# Mutating a minibinder against a Plasmodium protein repair methyltransferase

The binding site on Plasmodium protein-L-isoaspartate(D-aspartate) O-methyltransferase mixes methionine, leucine and aromatic side chains with lysine, arginine and aspartate. A binder had to cover the oily surface without stranding the charges beside it. The starting design, a 64-residue minibinder, approached it with two helices. All structures and effects on binding were a prediction model's presumably reasonable guesses, not measurements.

Target sequence: MPVYISHGVTISSPHMHALSLKRLMDVLKPGSRAMDVGSGSGYITVCMAMRTKVLENKDSFVIGLERVKDVANFSLENIKRDKPELLHLDNFKIIHKNIYQVSEQEKEQLGLFDAIHVGASASELPQILIDLLAENGKLIIPLDEGYTQVLYEITKINGKIIKDRLFDVCFVTLKKN

Starting binder: MLSDKEQDFADFMLEVYQLQFKKVKNKPGSKEYNDLLNEVESFFMFFFGDYDLMLEFKEKVMSA

Folding the sequences together gives this model.
């Protein structure tokens, strides 16, 4: 059973990571472009790199964005320890960046993504993520709904956004009975 | 009876757990070792709903 912990930033359990990855499997292929927003420990980012074969396929691209510098450094230390070959690639990056501070120029330079994972809750669906989502791409994001969060799968089909509600999640240290 | 997509995901998670196990395989009995194996058991039991399949995949993780 997953245990959710909150410290002002949403922290996903190992099972929530696996469930999110499961939903993204069909858009994470060799040659896919993937973004991990709120990369945290780097766990999801590395999983995306493994699935898209960034080491073997130079068309693949994986980027993790982390707004907290110390957390971005923590993810880089984890990757250095666990899979250091990723750190020498041009098609794999962890950057200290707030998704809400991506300029129009940076958005154009980034291009579009087949898969986007968000590891922190948002009060509403950020337009920047919709803008970065490729046609037929999938976005997995927790959205605030009162005192709980709901994990959504967002797909772009013929330019239209389709929202699928997956689960209720929460970010508290301990759930009451 | 796994679909092709379910098998693909199970094989992918096996690869992920094998990578993690390599970090802890020389520390049997440690917290990290035990926590990983508990997570592996929990995930594959949840995913397969089948004790024998869970044990098969756990063994594959540990033999990496």

Each mutant was made from the best design so far and compared with it.

## p.Glu15Gln/p.Gln20Met

In the binder's first helix, Glu15 lay against target Met50, and Gln20 grazed target Tyr43. The double mutant ranked worse. Gln15 kept little contact with Met50, and Met20 made no better use of Tyr43, so packing appeared to be lost without compensation.

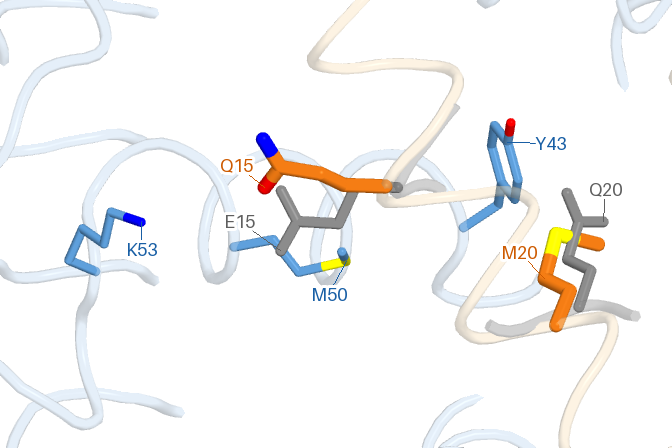
p.Glu15Gln/p.Gln20Met near target Tyr43, Met50 and Lys53, with old side chains gray, new ones orange and target residues blue. Only one of the repeated predictions is pictured each time, with dashes for its possible hydrogen bonds; the text goes by what most predictions agree on, which may be fewer bonds.

## p.Phe9Asp

Binder Phe9, in the first helix, covered target Ala18, Leu21, Lys22 and Met25. Aspartate was predicted to be very harmful. It retained only Met25, and binder Val16 and Leu19 lost target Met50. A short, charged side chain probably could not cover this largely nonpolar patch.

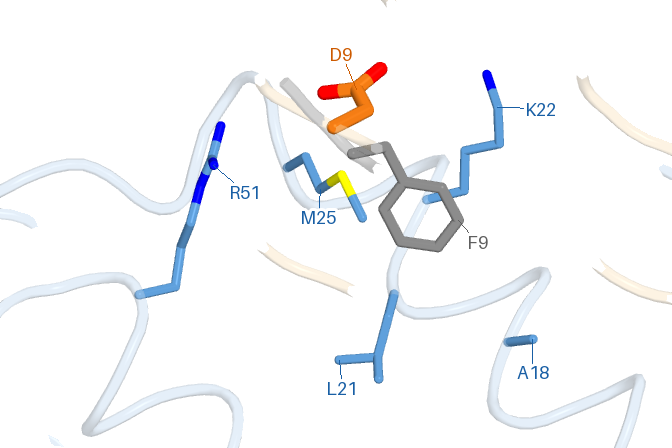
p.Phe9Asp with target Ala18, Leu21, Lys22, Met25 and Arg51.

## p.Val16Asn/p.Leu19Tyr

Further along that helix, Val16 touched target Tyr43, Cys47 and Met50, while binder Leu19 also met Met50. Predicted binding was greatly reduced, and the binder could not be placed reliably. Burying an amide or accommodating a bulky ring could each have been responsible.

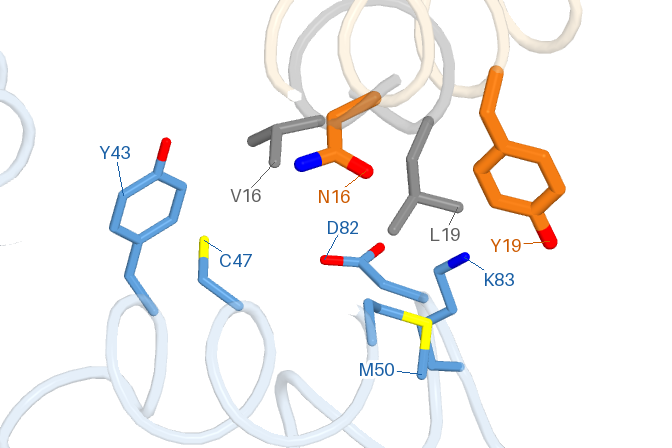
p.Val16Asn/p.Leu19Tyr with target Tyr43, Cys47, Met50, Asp82 and Lys83.

## p.Phe12Val/p.Phe43Thr

Binder Phe12 nestled among target Met25, Cys47, Met50 and Arg51; binder Phe43, in the second helix, rested on target Ala18. This mutant ranked far worse and yielded no dependable complex. Removing both rings presumably sacrificed too much hydrophobic surface, although their shares could not be separated.

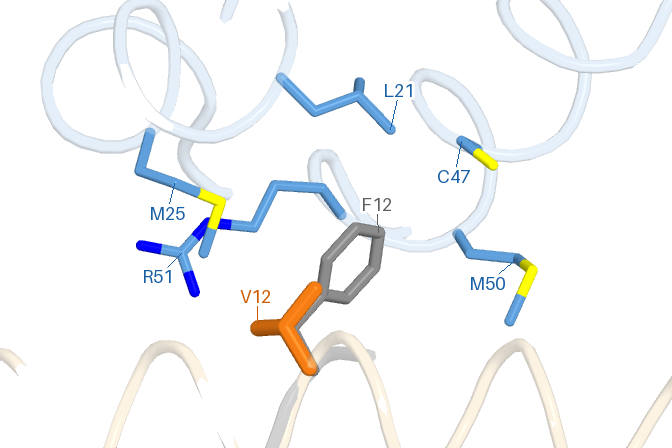
p.Phe12Val, overlaid on the earlier pose, with target Leu21, Met25, Cys47, Met50 and Arg51.

## p.Val16Lys/p.Ser42Ile

Binder Val16 occupied the patch around target Cys47, and Ser42, in the second helix, hydrogen-bonded to target His15. These mutations were expected to reduce affinity sharply. The binding mode became uncertain, plausibly because lysine put a charge on nonpolar surface, isoleucine lacked the hydroxyl, or both.

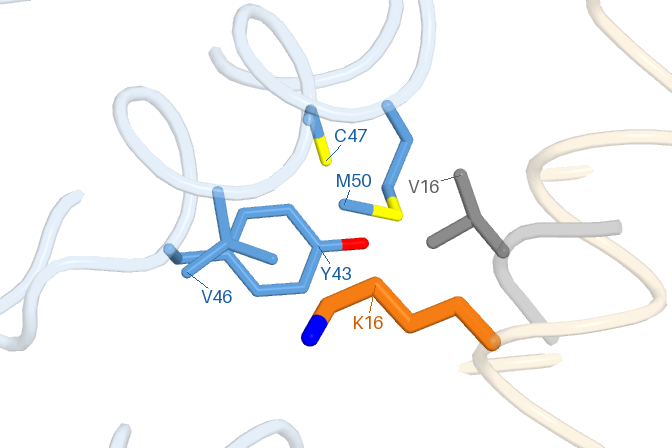
p.Val16Lys with target Tyr43, Val46, Cys47 and Met50.

## p.Phe12Tyr

This mutation added a hydroxyl to the binder ring lying between target Met25, Cys47, Met50 and Arg51. Predicted binding fell steeply, and no convincing pose remained. The pocket may have offered neither room nor a hydrogen-bond partner for the extra oxygen.

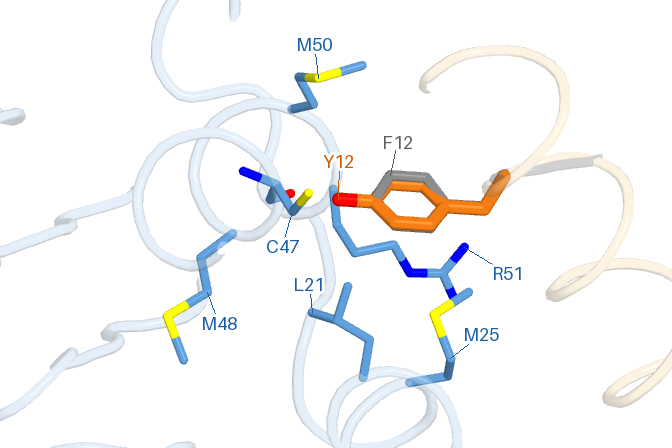
p.Phe12Tyr, overlaid on the earlier pose, with target Leu21, Met25, Cys47, Met48, Met50 and Arg51.

## p.Phe9His

Histidine replaced the binder ring that spanned target Ala18, Leu21, Lys22 and Met25. The change was predicted to be harmless but brought no gain, and was not retained. His9 still lay against Lys22 and Met25 and hydrogen-bonded to the Ala18 backbone. Unlike aspartate, it preserved a flat ring, and the new bond perhaps offset packing lost elsewhere.

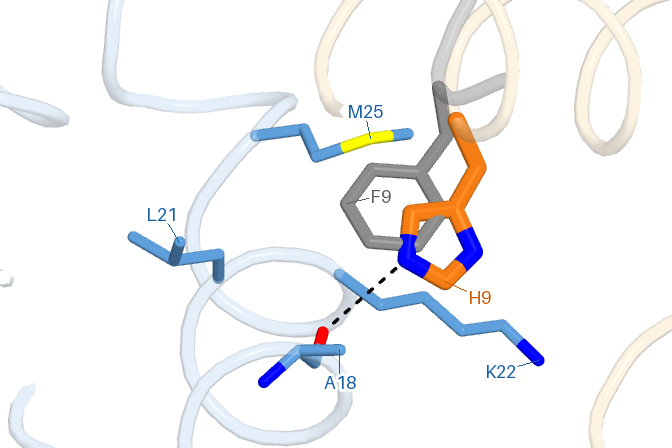
p.Phe9His with target Ala18, Leu21, Lys22 and Met25.

## p.Lys23Ile/p.Lys27Leu

Binder Lys23, late in the first helix, formed a salt bridge with target Asp82 but sat near the like charge of target Arg81. Binder Lys27, in a loop, had no stable contact. The mutant ranked better and became the best design so far.

Ile23 leaned on Asp82, Leu27 remained unengaged, and binder Phe47 gained target Ala18 and Leu19. Relief of repulsion from Arg81 may have outweighed the lost salt bridge, but neither mutation was tested alone.

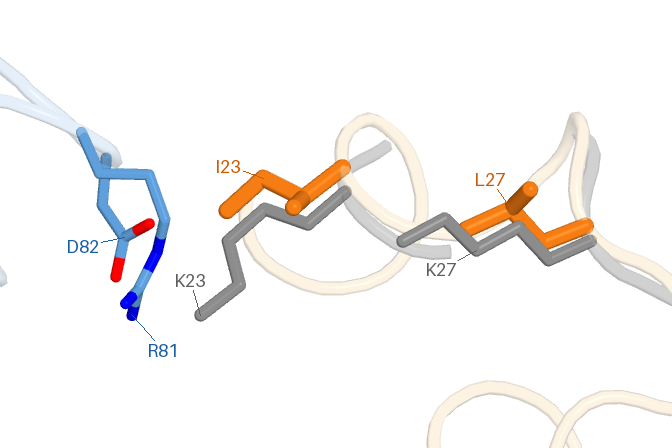
p.Lys23Ile/p.Lys27Leu with target Arg81 and Asp82.

## p.Asp8Glu/p.Phe46Glu

Binder Asp8, in the first helix, paired with target Arg51, and Phe46, in the second, rested on target His15. Together the mutations were predicted to be strongly harmful. Glu8 kept the salt bridge, whereas Glu46 scarcely reached His15 and neighboring binder Phe47 lost its contacts. This suggested, without isolating the cause, that the second helix needed its aromatic packing.

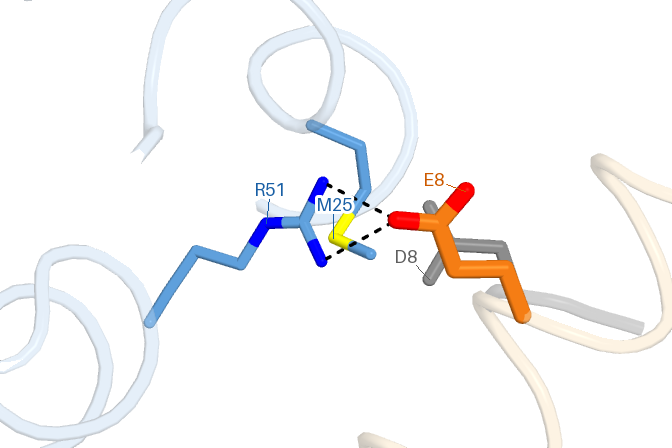
p.Asp8Glu with target Met25 and Arg51.

## p.Asp8Asn

Here the binder's partner for target Arg51 was neutralized with little change in size. The mutant ranked far worse. Asn8 only brushed target Met25 and Arg51, and binder Phe47 lost target Ala18 and Leu19. The salt bridge probably helped position the binder in this background.

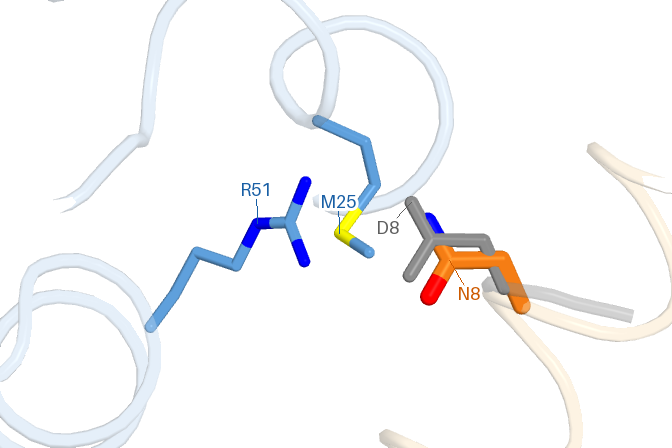
p.Asp8Asn with target Met25 and Arg51.

## p.Val16Ile/p.Phe47Ile

Binder Val16 contacted target Tyr43, Cys47 and Met50, while binder Phe47, in the second helix, covered target Ala18, Leu19 and Lys22. Predicted binding was reduced. Ile16 kept the same partners, but Ile47 had no lasting contact, making the missing ring the likelier cause.

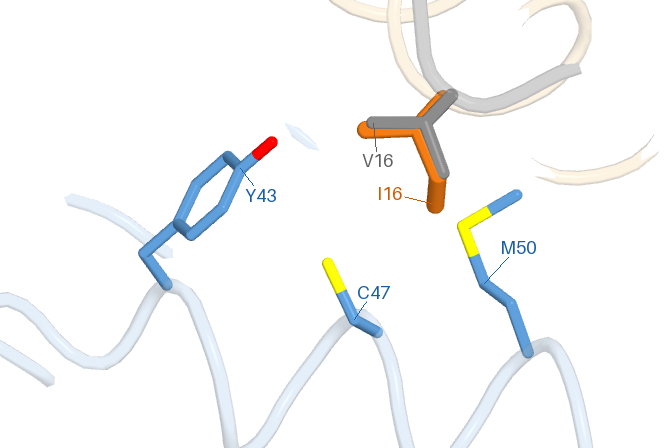
p.Val16Ile with target Tyr43, Cys47 and Met50.

## p.Glu15Phe

Phenylalanine replaced the binder glutamate lying against target Met50. This was expected to reduce affinity. The pose shifted: Phe15 met target Cys47, while binder Phe12, Val16 and Leu19 all lost Met50. The ring apparently gained its contact at the expense of established packing.

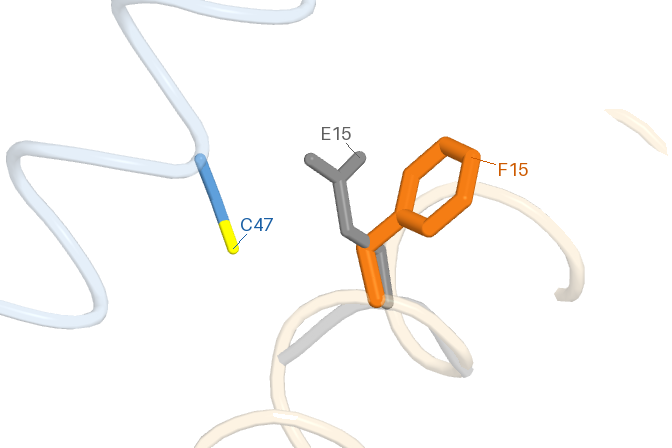
p.Glu15Phe with target Cys47, the old binder overlaid on the new pose.

## p.Phe12Gln/p.Ser42Thr

Binder Phe12 filled the pocket formed by target Met25, Cys47, Met50 and Arg51, and binder Ser42 bonded to target His15. The mutant ranked far worse, with no trustworthy placement. Threonine retained a hydroxyl, so polar Gln12 was the more likely culprit, consistent with the other Phe12 mutants.

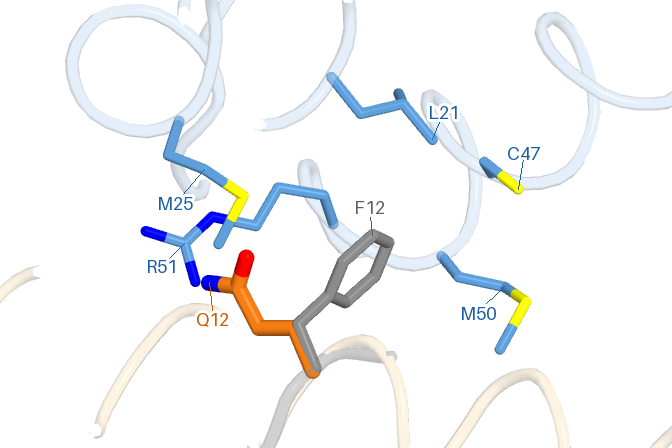
p.Phe12Gln, overlaid on the earlier pose, with target Leu21, Met25, Cys47, Met50 and Arg51.

## p.Asp8Asn/p.Glu39Arg

Binder Asp8 paired with target Arg51, and Glu39, in the second helix, touched target Pro14. Predicted binding was essentially unchanged, and the mutant was not carried forward. Asn8 again lacked the salt bridge, Arg39 stayed on Pro14, and binder Glu15 gained a salt bridge with target Lys53. Since p.Asp8Asn alone had ranked far worse, Arg39 appeared to compensate, though its own contact did not show how.

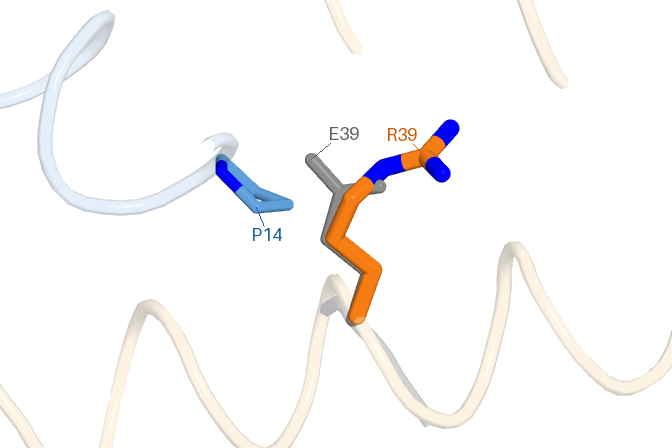
p.Glu39Arg with target Pro14.

## p.Asn34Asp

Binder Asn34, in the second helix, had no persistent contact with the target. Aspartate was predicted to be helpful, and this mutant became the best design so far. Asp34 also stayed clear of the target, although binder Ile23 gained target Arg81. The contacts offered no clear explanation; helix stability or longer-range electrostatics may have contributed.

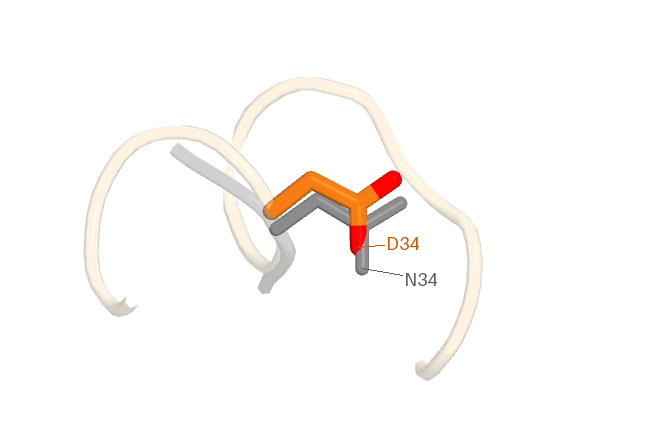
p.Asn34Asp, with no target residue close enough to be drawn.

## p.Glu15Gln

Binder Glu15, against target Met50, was now changed to its amide alone. Predicted binding was greatly reduced. Gln15 hardly met Met50, binder Leu19 lost it, and binder Phe47 lost target Ala18 and Leu19. Both replacements tried here removed a negative charge, so attraction to nearby target Lys53 may have mattered, even without a salt bridge in the parent design.

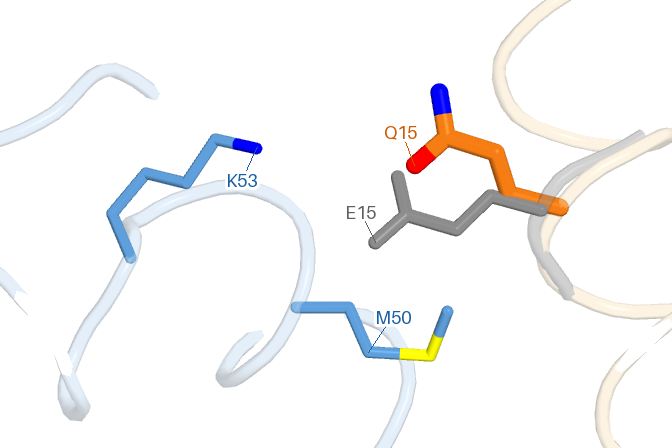
p.Glu15Gln with target Met50 and Lys53.

## The final design and what the target favors

The best design overall carried p.Lys23Ile/p.Lys27Leu/p.Asn34Asp. It ranked far better than the start, and its interface was predicted with confidence.

Final binder: MLSDKEQDFADFMLEVYQLQFKIVKNLPGSKEYDDLLNEVESFFMFFFGDYDLMLEFKEKVMSA

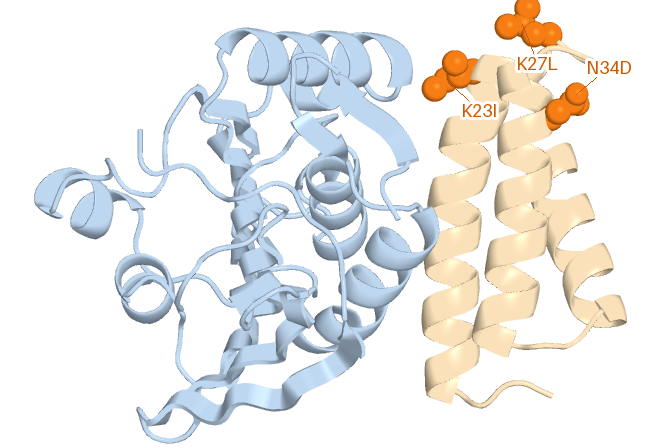
The final complex, with the target pale blue, the binder pale orange and side chains differing from the start as orange spheres.

The predictions favored a hydrophobic center on the binder's first helix. Position 12 called for phenylalanine among target Met25, Cys47, Met50 and Arg51, where even tyrosine was rejected. Position 9 accepted phenylalanine or histidine, but not aspartate. Binder Val16 and Leu19 covered target Met50, and mutants with polar or charged residues at 16 lost a reliable pose, though always alongside another mutation.

On the second helix, the predictions supported keeping Phe43, Phe46 and Phe47 over target His15, Ala18, Leu19 and Lys22, and Ser42 bonded to His15. That evidence came from double mutants and was less direct.

At the rim, the favored binder residues were Asp8 opposite target Arg51, Glu15 beside target Met50, and Ile23 near target Arg81 and Asp82, the last tested only with Leu27. Asp34 was favored without touching the target. The predictions argued against removing the aromatic rings, burying charge, adding a ring at 15, or neutralizing Asp8 or Glu15 without compensation.